Tuning a helical minibinder against a Vibrio DUF5992 protein

The target is a DUF5992 family protein from Vibrio, possibly a single domain of it: MRFIGFLLMLFAFSANSAGTYLVKGAIIKSIANTSSNQDIFTIWIEGGEGVCPNVIAFPRSATSSNEIHKRAYATALAAFTTGAQIWVHNYQGSDCNNAAYIRLIK

The starting design is a 93-residue minibinder: DDDDDDDLDDLFDLDVDDFDDETVAAVLAVIANAKSSGQARRFYRKFSKAQAKALDKAMDDEKAQARINKFARRVSRQIARTYDRLAAEEAKQ

Computed backbone of the complex, before any changes:
Amino acid sequence: MRFIGFLLMLFAFSANSAGTYLVKGAIIKSIANTSSNQDIFTIWIEGGEGVCPNVIAFPRSATSSNEIHKRAYATALAAFTTGAQIWVHNYQGSDCNNAAYIRLIK
Amino acid sequence: DDDDDDDLDDLFDLDVDDFDDETVAAVLAVIANAKSSGQARRFYRKFSKAQAKALDKAMDDEKAQARINKFARRVSRQIARTYDRLAAEEAKQ
């Protein structure tokens, strides 16, 4: 089974190629827990550039841990309350409903 | 290119009740015909607008929210895969 494990590692490594910024420099207009039993939070955004112009969803499954997902929510909430610009990223691609990373920038 | 978006606006003018399996199949068929990463990005723009509007209308309806989120994850996954494939192919040229 060593060869099967090695191939899976190679596929995972290839899947880790840089994703696309979902949005750069947007402002959060609203933030909500929008899903029962799915562990998702959603932001409504305005402005910025990227592939996601209106809404971005952050499912827990887009991150490797609950802690990372909770930190993403805390970052989004801080950006919302301060009016800071955000940059949002998906490590595996450009899916606006599979966001993982959020950066607050003033 | 703005005139082409009018037909897509009609397809993506989704009310809360339109988030069902028949509509998802129609939307996915349009995505499958995307010819460029730019067109796939336009699909994202139209669909994201519909998703945002539908969630606003459903803010006190938990079942509607779950249906919209499920539908949106299926559609956005396909758009994203299509966009990523086309963008990668275009980058190699």
């Amino acid at each position: 089974m060593r060869f099967i494990g090695f191939l899976l590692m190679l596929f995972a490594f290839s899947a880790n190629s840089a994703g696309t910024y979902l949005v750069k420099g947007a402002i959060i207009k609203s933030i909500a827990n929008t899903s029962s039993n799915q562990d998702i939070f959603t932001i409504w955004i305005e402005g910025g550039e990227g592939v996601c112009p209106n809404v971005i969803a952050f499912p827990r499954s887009a991150t490797s841990s609950n802690e990372i997902h909770k930190r993403a929510y805390a970052t989004a909430l801080a950006a919302f309350t301060t009016g800071a610009q955000i940059w949002v990223h998906n490590y595996q691609g450009s899916d606006c409903n599979n966001a993982a990373y959020i950066r607050l920038i003033k | 290119d703005d005139d082409d978006d009018d037909d897509l606006d009609d397809l993506f003018d989704l009310d809360v009740d339109d988030f069902d399996d028949e509509t998802v199949a129609a939307v996915l068929a349009v995505i499958a015909n995307a010819k460029s990463s730019g067109q796939a990005r336009r699909f994202y723009r139209k669909f994201s607008k519909a998703q945002a509007k539908a969630l606003d209308k459903a803010m006190d309806d938990e079942k509607a929210q779950a249906r919209i989120n499920k539908f949106a994850r299926r559609v956005s996954r396909q758009i994203a895969r299509t966009y990523d494939r086309l963008a990668a192919e275009e980058a190699k040229q």

The site spans target strand residues, including W44, V55 and A57, and loops around S35, V51 to N54 and S94 to N97. The binder meets it with its third and fourth helices. All structures here, and all gains and losses in binding, are computed rather than measured. Each candidate adds mutations to the template, the best design so far, and is compared with it. Mutations always refer to the binder.

S48M/K49Y/A80T makes predicted binding weaker. In the template, binder S48 rests against target P53, K49 grazes target N54, and A80 lies against the target's S94 and D95. All three replacements are bulkier, so crowding is plausible, but the candidate has no reliable pose in which to check. The starting design remains the template.

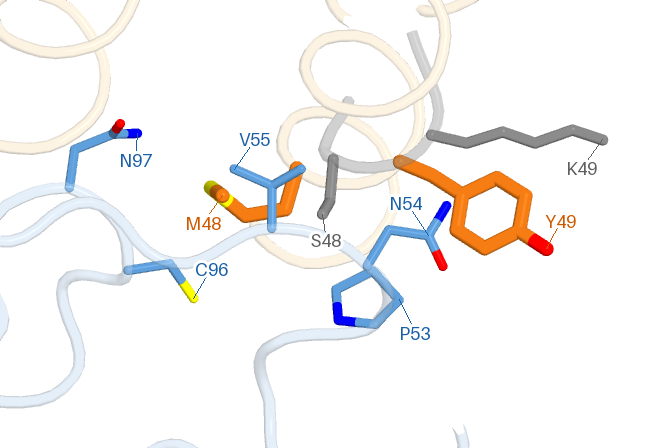
S48M and K49Y near target P53, N54 and V55, with old side chains in gray, new ones in orange and target residues in blue. Dashes in these pictures mark polar contacts in a single prediction; the discussion ignores those that don't recur across predictions.

Carrying R41W/Y44L/K49P, the binder is predicted to bind less readily. Binder Y44 hydrogen bonds to the backbone of target S94 and C96, which a leucine side chain cannot do, while R41 only brushes target V51. Proline at 49 may also disrupt the third helix. With no dependable placement for the candidate, these explanations stay tentative.

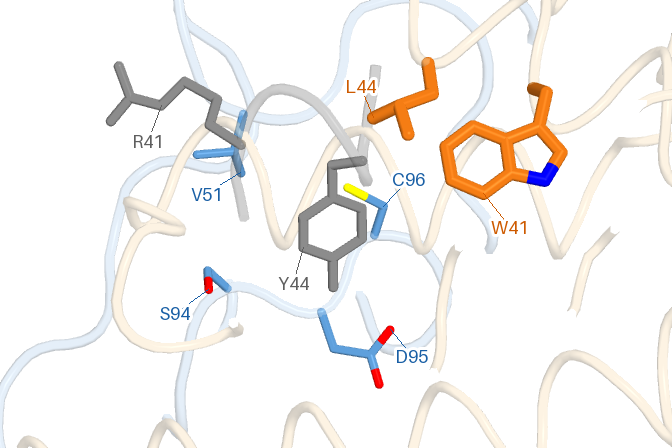
Y44L and R41W overlaid on the template's pose, near target V51, S94 and C96.

R41L/R45L/A80V appears to compromise binding in the prediction. Two long, charged binder side chains become leucines, including R45, which lies against target P53. Valine adds a branch beside the target's S94 and D95. Extra hydrophobicity brings no benefit in this combination, and the position of the binder becomes uncertain.

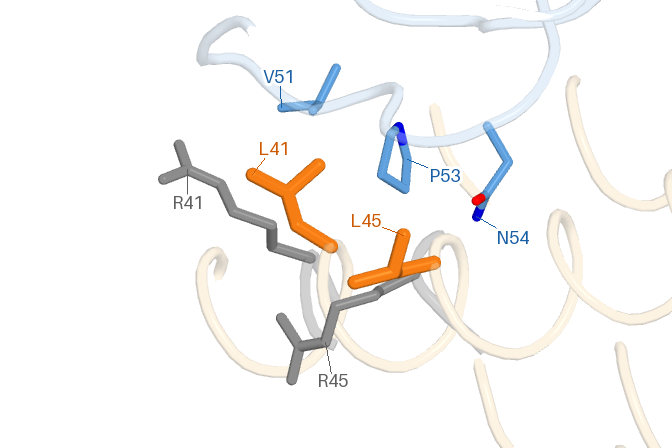
R45L and R41L overlaid on the template's pose, near target V51, P53 and N54.

Comparing S48K/A52L/N69E with the template, the predicted advantage goes to the template. Binder S48 and A52 are small residues against target P53 and V55, where lysine and leucine may not fit. Glutamate replaces N69, which hydrogen bonds to the backbone of target T34. No convincing complex emerges to show which change matters.

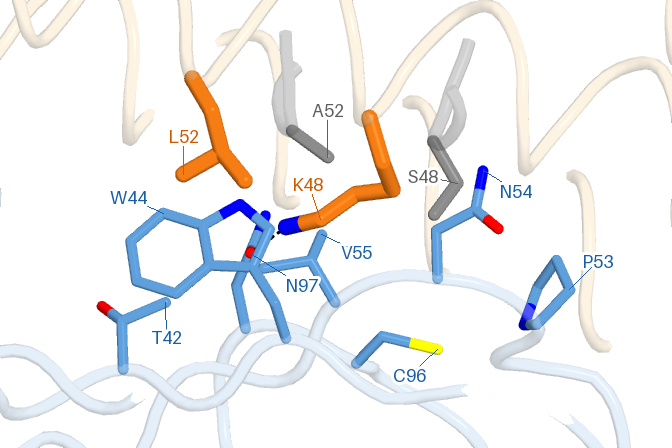
S48K and A52L near target W44, P53, N54 and V55.

For D56E/E62F/R73F, predicted affinity goes down. The template's D56, E62 and R73 hydrogen bond to target W44, S36 and S61, respectively. Glutamate keeps the charge at 56, but neither phenylalanine side chain can form such bonds. That may contribute, although the candidate's own contacts cannot be established.

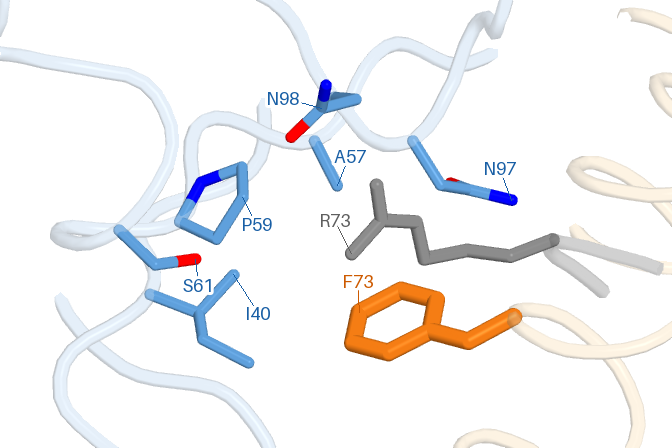
R73F near target A57, P59, S61 and N97.

With V16L/S48G/A72Q in place, the binder underperforms the template in predicted binding and has no trustworthy pose. Binder V16 makes no lasting contact, and A72 just reaches target N97. Glycine removes the side chain facing target P53 and generally destabilizes helices, so simply making room at 48 may not help.

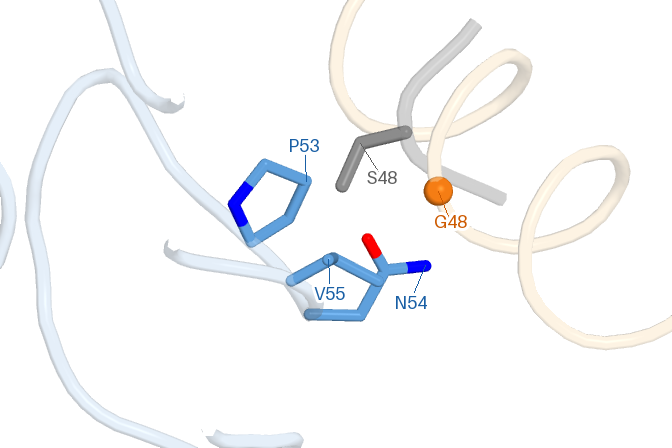
S48G near target P53, N54 and V55.

Y44L/Q65Y/N69Y makes predicted binding stronger. Binder L44 gives up the tyrosine's backbone hydrogen bonds and settles against target V51, a natural nonpolar partner. Y65 lies against target S35, which the glutamine hardly reached. Y69 trades the bond to target T34 for contact with S35 and A57. The broad rings plausibly cover more of this surface.

Elsewhere, binder R45 gains contact with target V51 and a hydrogen bond to the G50 backbone, and K49 closes on target N54. Binder D56 and R73 lose their hydrogen bonds to target W44 and S61, and E62 draws away from target S36. No one mutation can take the credit, and all three enter the template. Y44L also appeared in a losing candidate, a reminder that an outcome belongs to the whole combination.

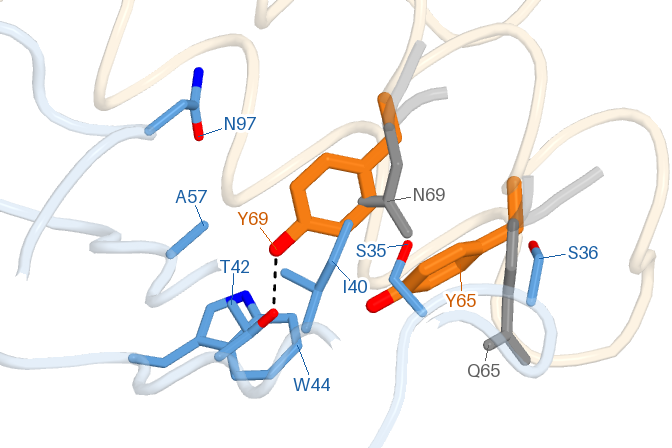
N69Y and Q65Y near target S35, I40 and A57.

Bearing R41K/D56E/A80S, the binder is expected to bind far less readily. In the new template, R41 rests against target V51, D56 skims target W44, and A80 still meets target S94 and D95. These are modest chemical changes, yet the complex can no longer be modelled reliably. The contacts do not explain so large a drop.

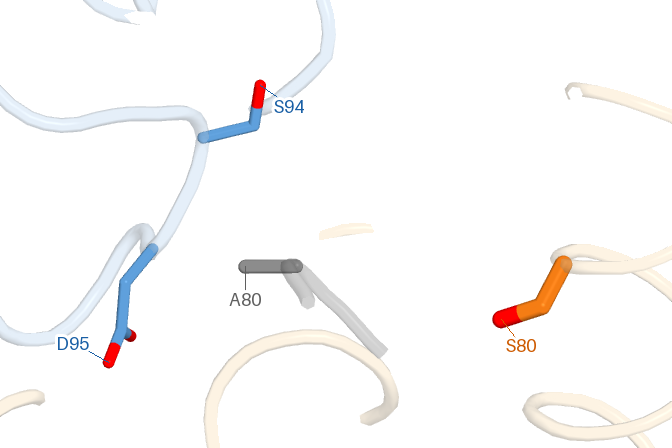
A80S overlaid on the template's pose, beside target S94 and D95.

S48A/L55F/R77E appears to compromise predicted binding severely. Binder S48 now hydrogen bonds to the backbone of target N54 and V55, and alanine lacks its hydroxyl. Phenylalanine enlarges the residue lying against target W44, while glutamate at 77 brings negative charge near target D95. Any of these could hurt, and the pose is too uncertain to separate them.

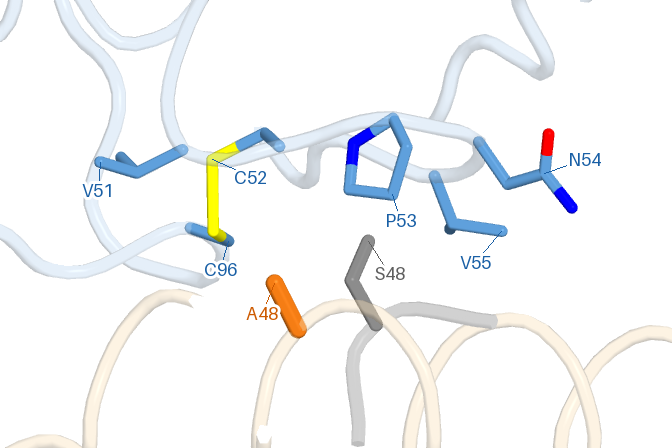
S48A near target P53, N54 and V55.

Between K49M/A52V/E62Y and the template, the prediction strongly favors the template. Binder K49 contacts target N54, and E62 only grazes target S36. A52 nestles against target N54 and V55, with a backbone hydrogen bond to W44. A branched valine could spoil that close approach, though there is no credible pose to confirm it.

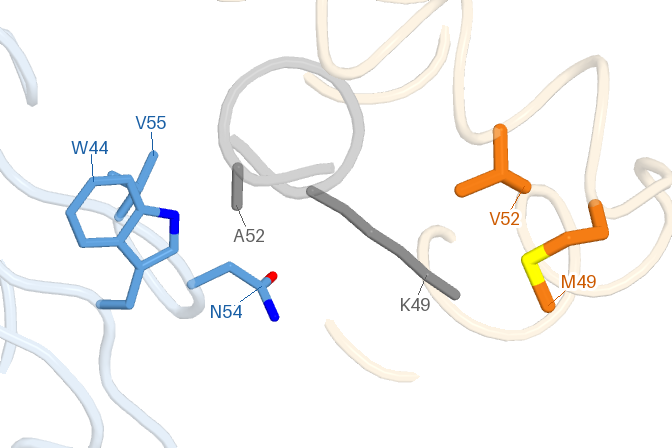
A52V and K49M overlaid on the template's pose, near target W44, N54 and V55.

For D4L/A29K/D56E, predicted affinity goes up. Binder positions 4 and 29 make no stable target contact before or after. At 56, the aspartate scarcely reached target W44, whereas glutamate, one methylene longer, lies against it. Added reach is the visible explanation, but D56E also featured in two losing candidates, and the other mutations may act indirectly. All three are carried forward.

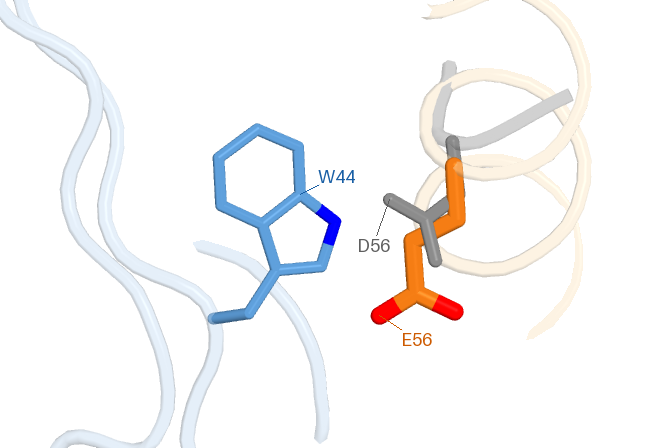
D56E beside target W44.

With E62D/A80S/T82K in place, the binder falls far below the template in predicted binding. The shorter D62 loses a faint contact with target S36, S80 keeps the alanine's neighbors, and position 82 stays off the interface. The pose shifts, however: binder M59 leaves target W44, A72 loses its backbone hydrogen bond to target N97, and S76 no longer rests against N97. These losses may account for the drop, though which mutation triggers them is unclear.

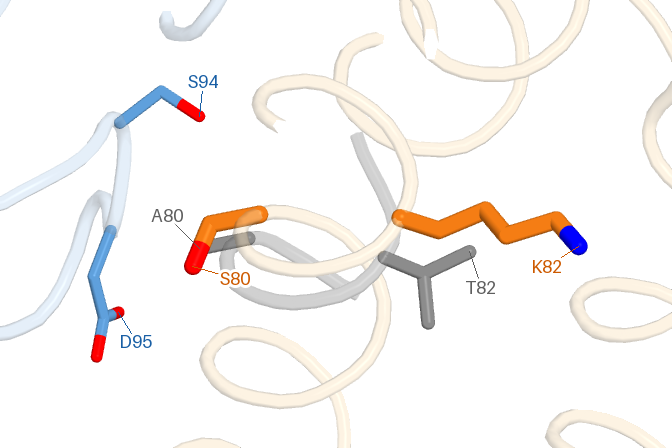
A80S and T82K, with target S94 and D95.

F47H/Q51K/Y69Q makes predicted binding much weaker, leaving no reliable pose. Binder F47 has no persistent target contact but might support the fold. Q51 touches target V55 and hydrogen bonds to N97, using an amide that lysine cannot mimic. Glutamine at 69 removes the ring that by now covers target I40 and A57.

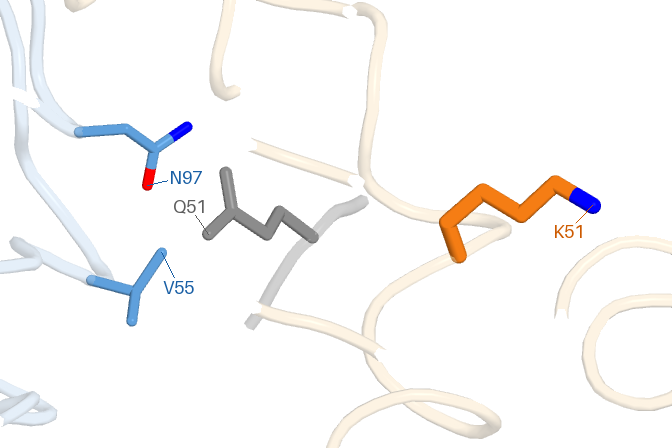
Q51K overlaid on the template's pose, near target V55 and N97.

With Q51E/Y69I/R73Y, the binder is predicted to bind far less readily. Glutamate keeps the shape of binder Q51 but cannot donate a hydrogen bond. Isoleucine is nonpolar but shorter than Y69, and tyrosine replaces the flexible R73 against target P59 and N97. The pose is again unresolved. Positions 51 and 69 change together in both this candidate and the previous one, so their effects cannot be separated.

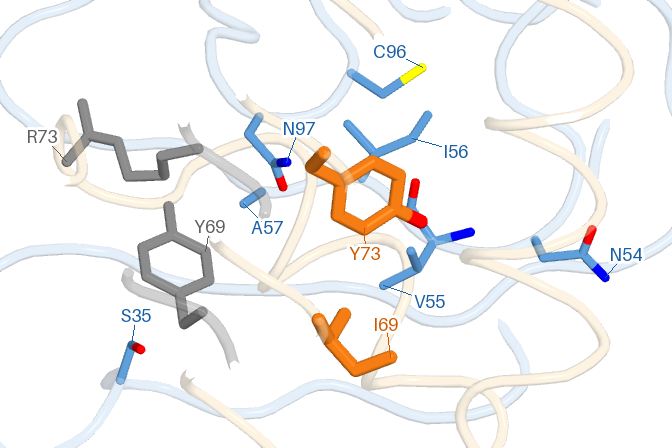
Y69I and R73Y overlaid on the template's pose, near target S35, A57 and N97.

I79A/A80S/R81K appears to boost binding in the prediction. Binder positions 79 and 81 have no consistent target contact in either form. S80 meets target S94 and D95, just as alanine did. A small polar side chain is reasonable beside this polar loop, but A80S also occurred in two heavy losses, and the contacts do not explain the gain. The three mutations join the template.

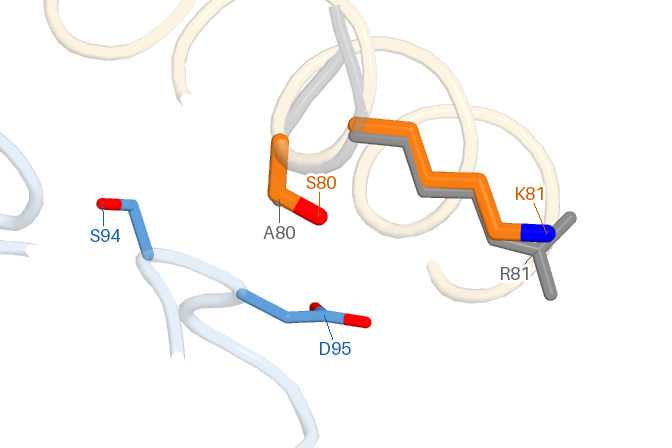
A80S and R81K, with target S94 and D95.

Setting L44Y/E56D/S80A against the template gives the template a large predicted advantage. These mutations restore three starting residues. Binder Y44 contacts target C96 instead of V51, D56 retreats to a marginal touch on target W44, and A80 keeps the serine's neighbors. Binder R45 also loses target V51, and S48 loses its hydrogen bonds to the backbone of target N54 and V55. This supports L44, E56 and S80 as a group, and the template keeps them.

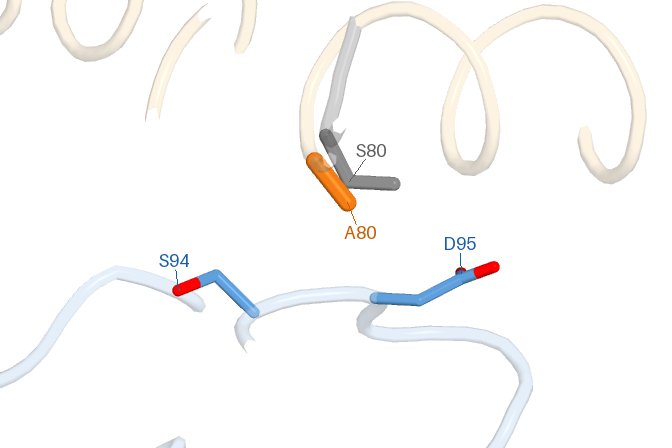
S80A beside target S94 and D95.

The best design overall carries D4L/A29K/Y44L/D56E/Q65Y/N69Y/I79A/A80S/R81K. It has a confidently modelled interface and is predicted to bind far better than the starting design.

Its sequence is: DDDLDDDLDDLFDLDVDDFDDETVAAVLKVIANAKSSGQARRFLRKFSKAQAKALEKAMDDEKAYARIYKFARRVSRQASKTYDRLAAEEAKQ

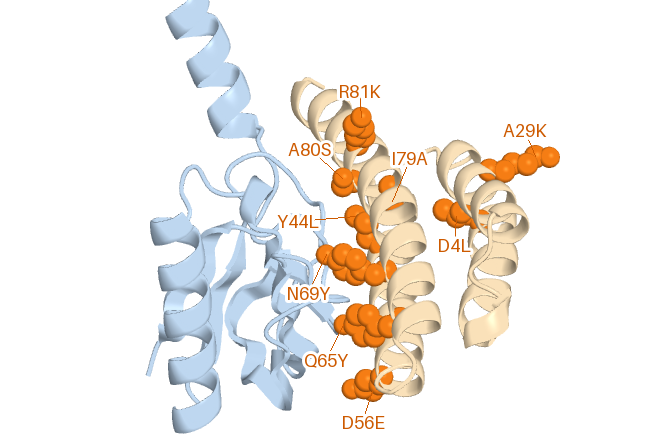
The whole final complex, with the target in pale blue, the binder in pale orange and side chains that differ from the start as orange spheres.

For this target, the predictions favor a close fit along two binder helices. On the third, they favor leucine at 44 against target V51, with R45 reaching the G50 backbone. Small residues at binder 48 and 52 let the helix approach target P53 to V55, and serine at 48 also hydrogen bonds to that backbone. Binder L55, E56 and the nearby M59 gather around target W44, while the amide of Q51 meets target N97.

On the fourth helix, the predictions favor tyrosines at 65 and 69 over the target's S35, I40 and A57. The target loop from S94 to N97 takes mostly polar partners: hydrogen bonds from binder S76, D84 and the A72 backbone, contact from R73 and Y83, and a small residue at 80.

The changes to avoid, as far as these grouped mutations can show, are bulk at binder 48 or 52, loss of the hydroxyl at 48, proline within the third helix, and replacing Q51 and Y69 together. Even conservative swaps call for a fresh prediction, since the same mutation can appear in both a better and a much worse design.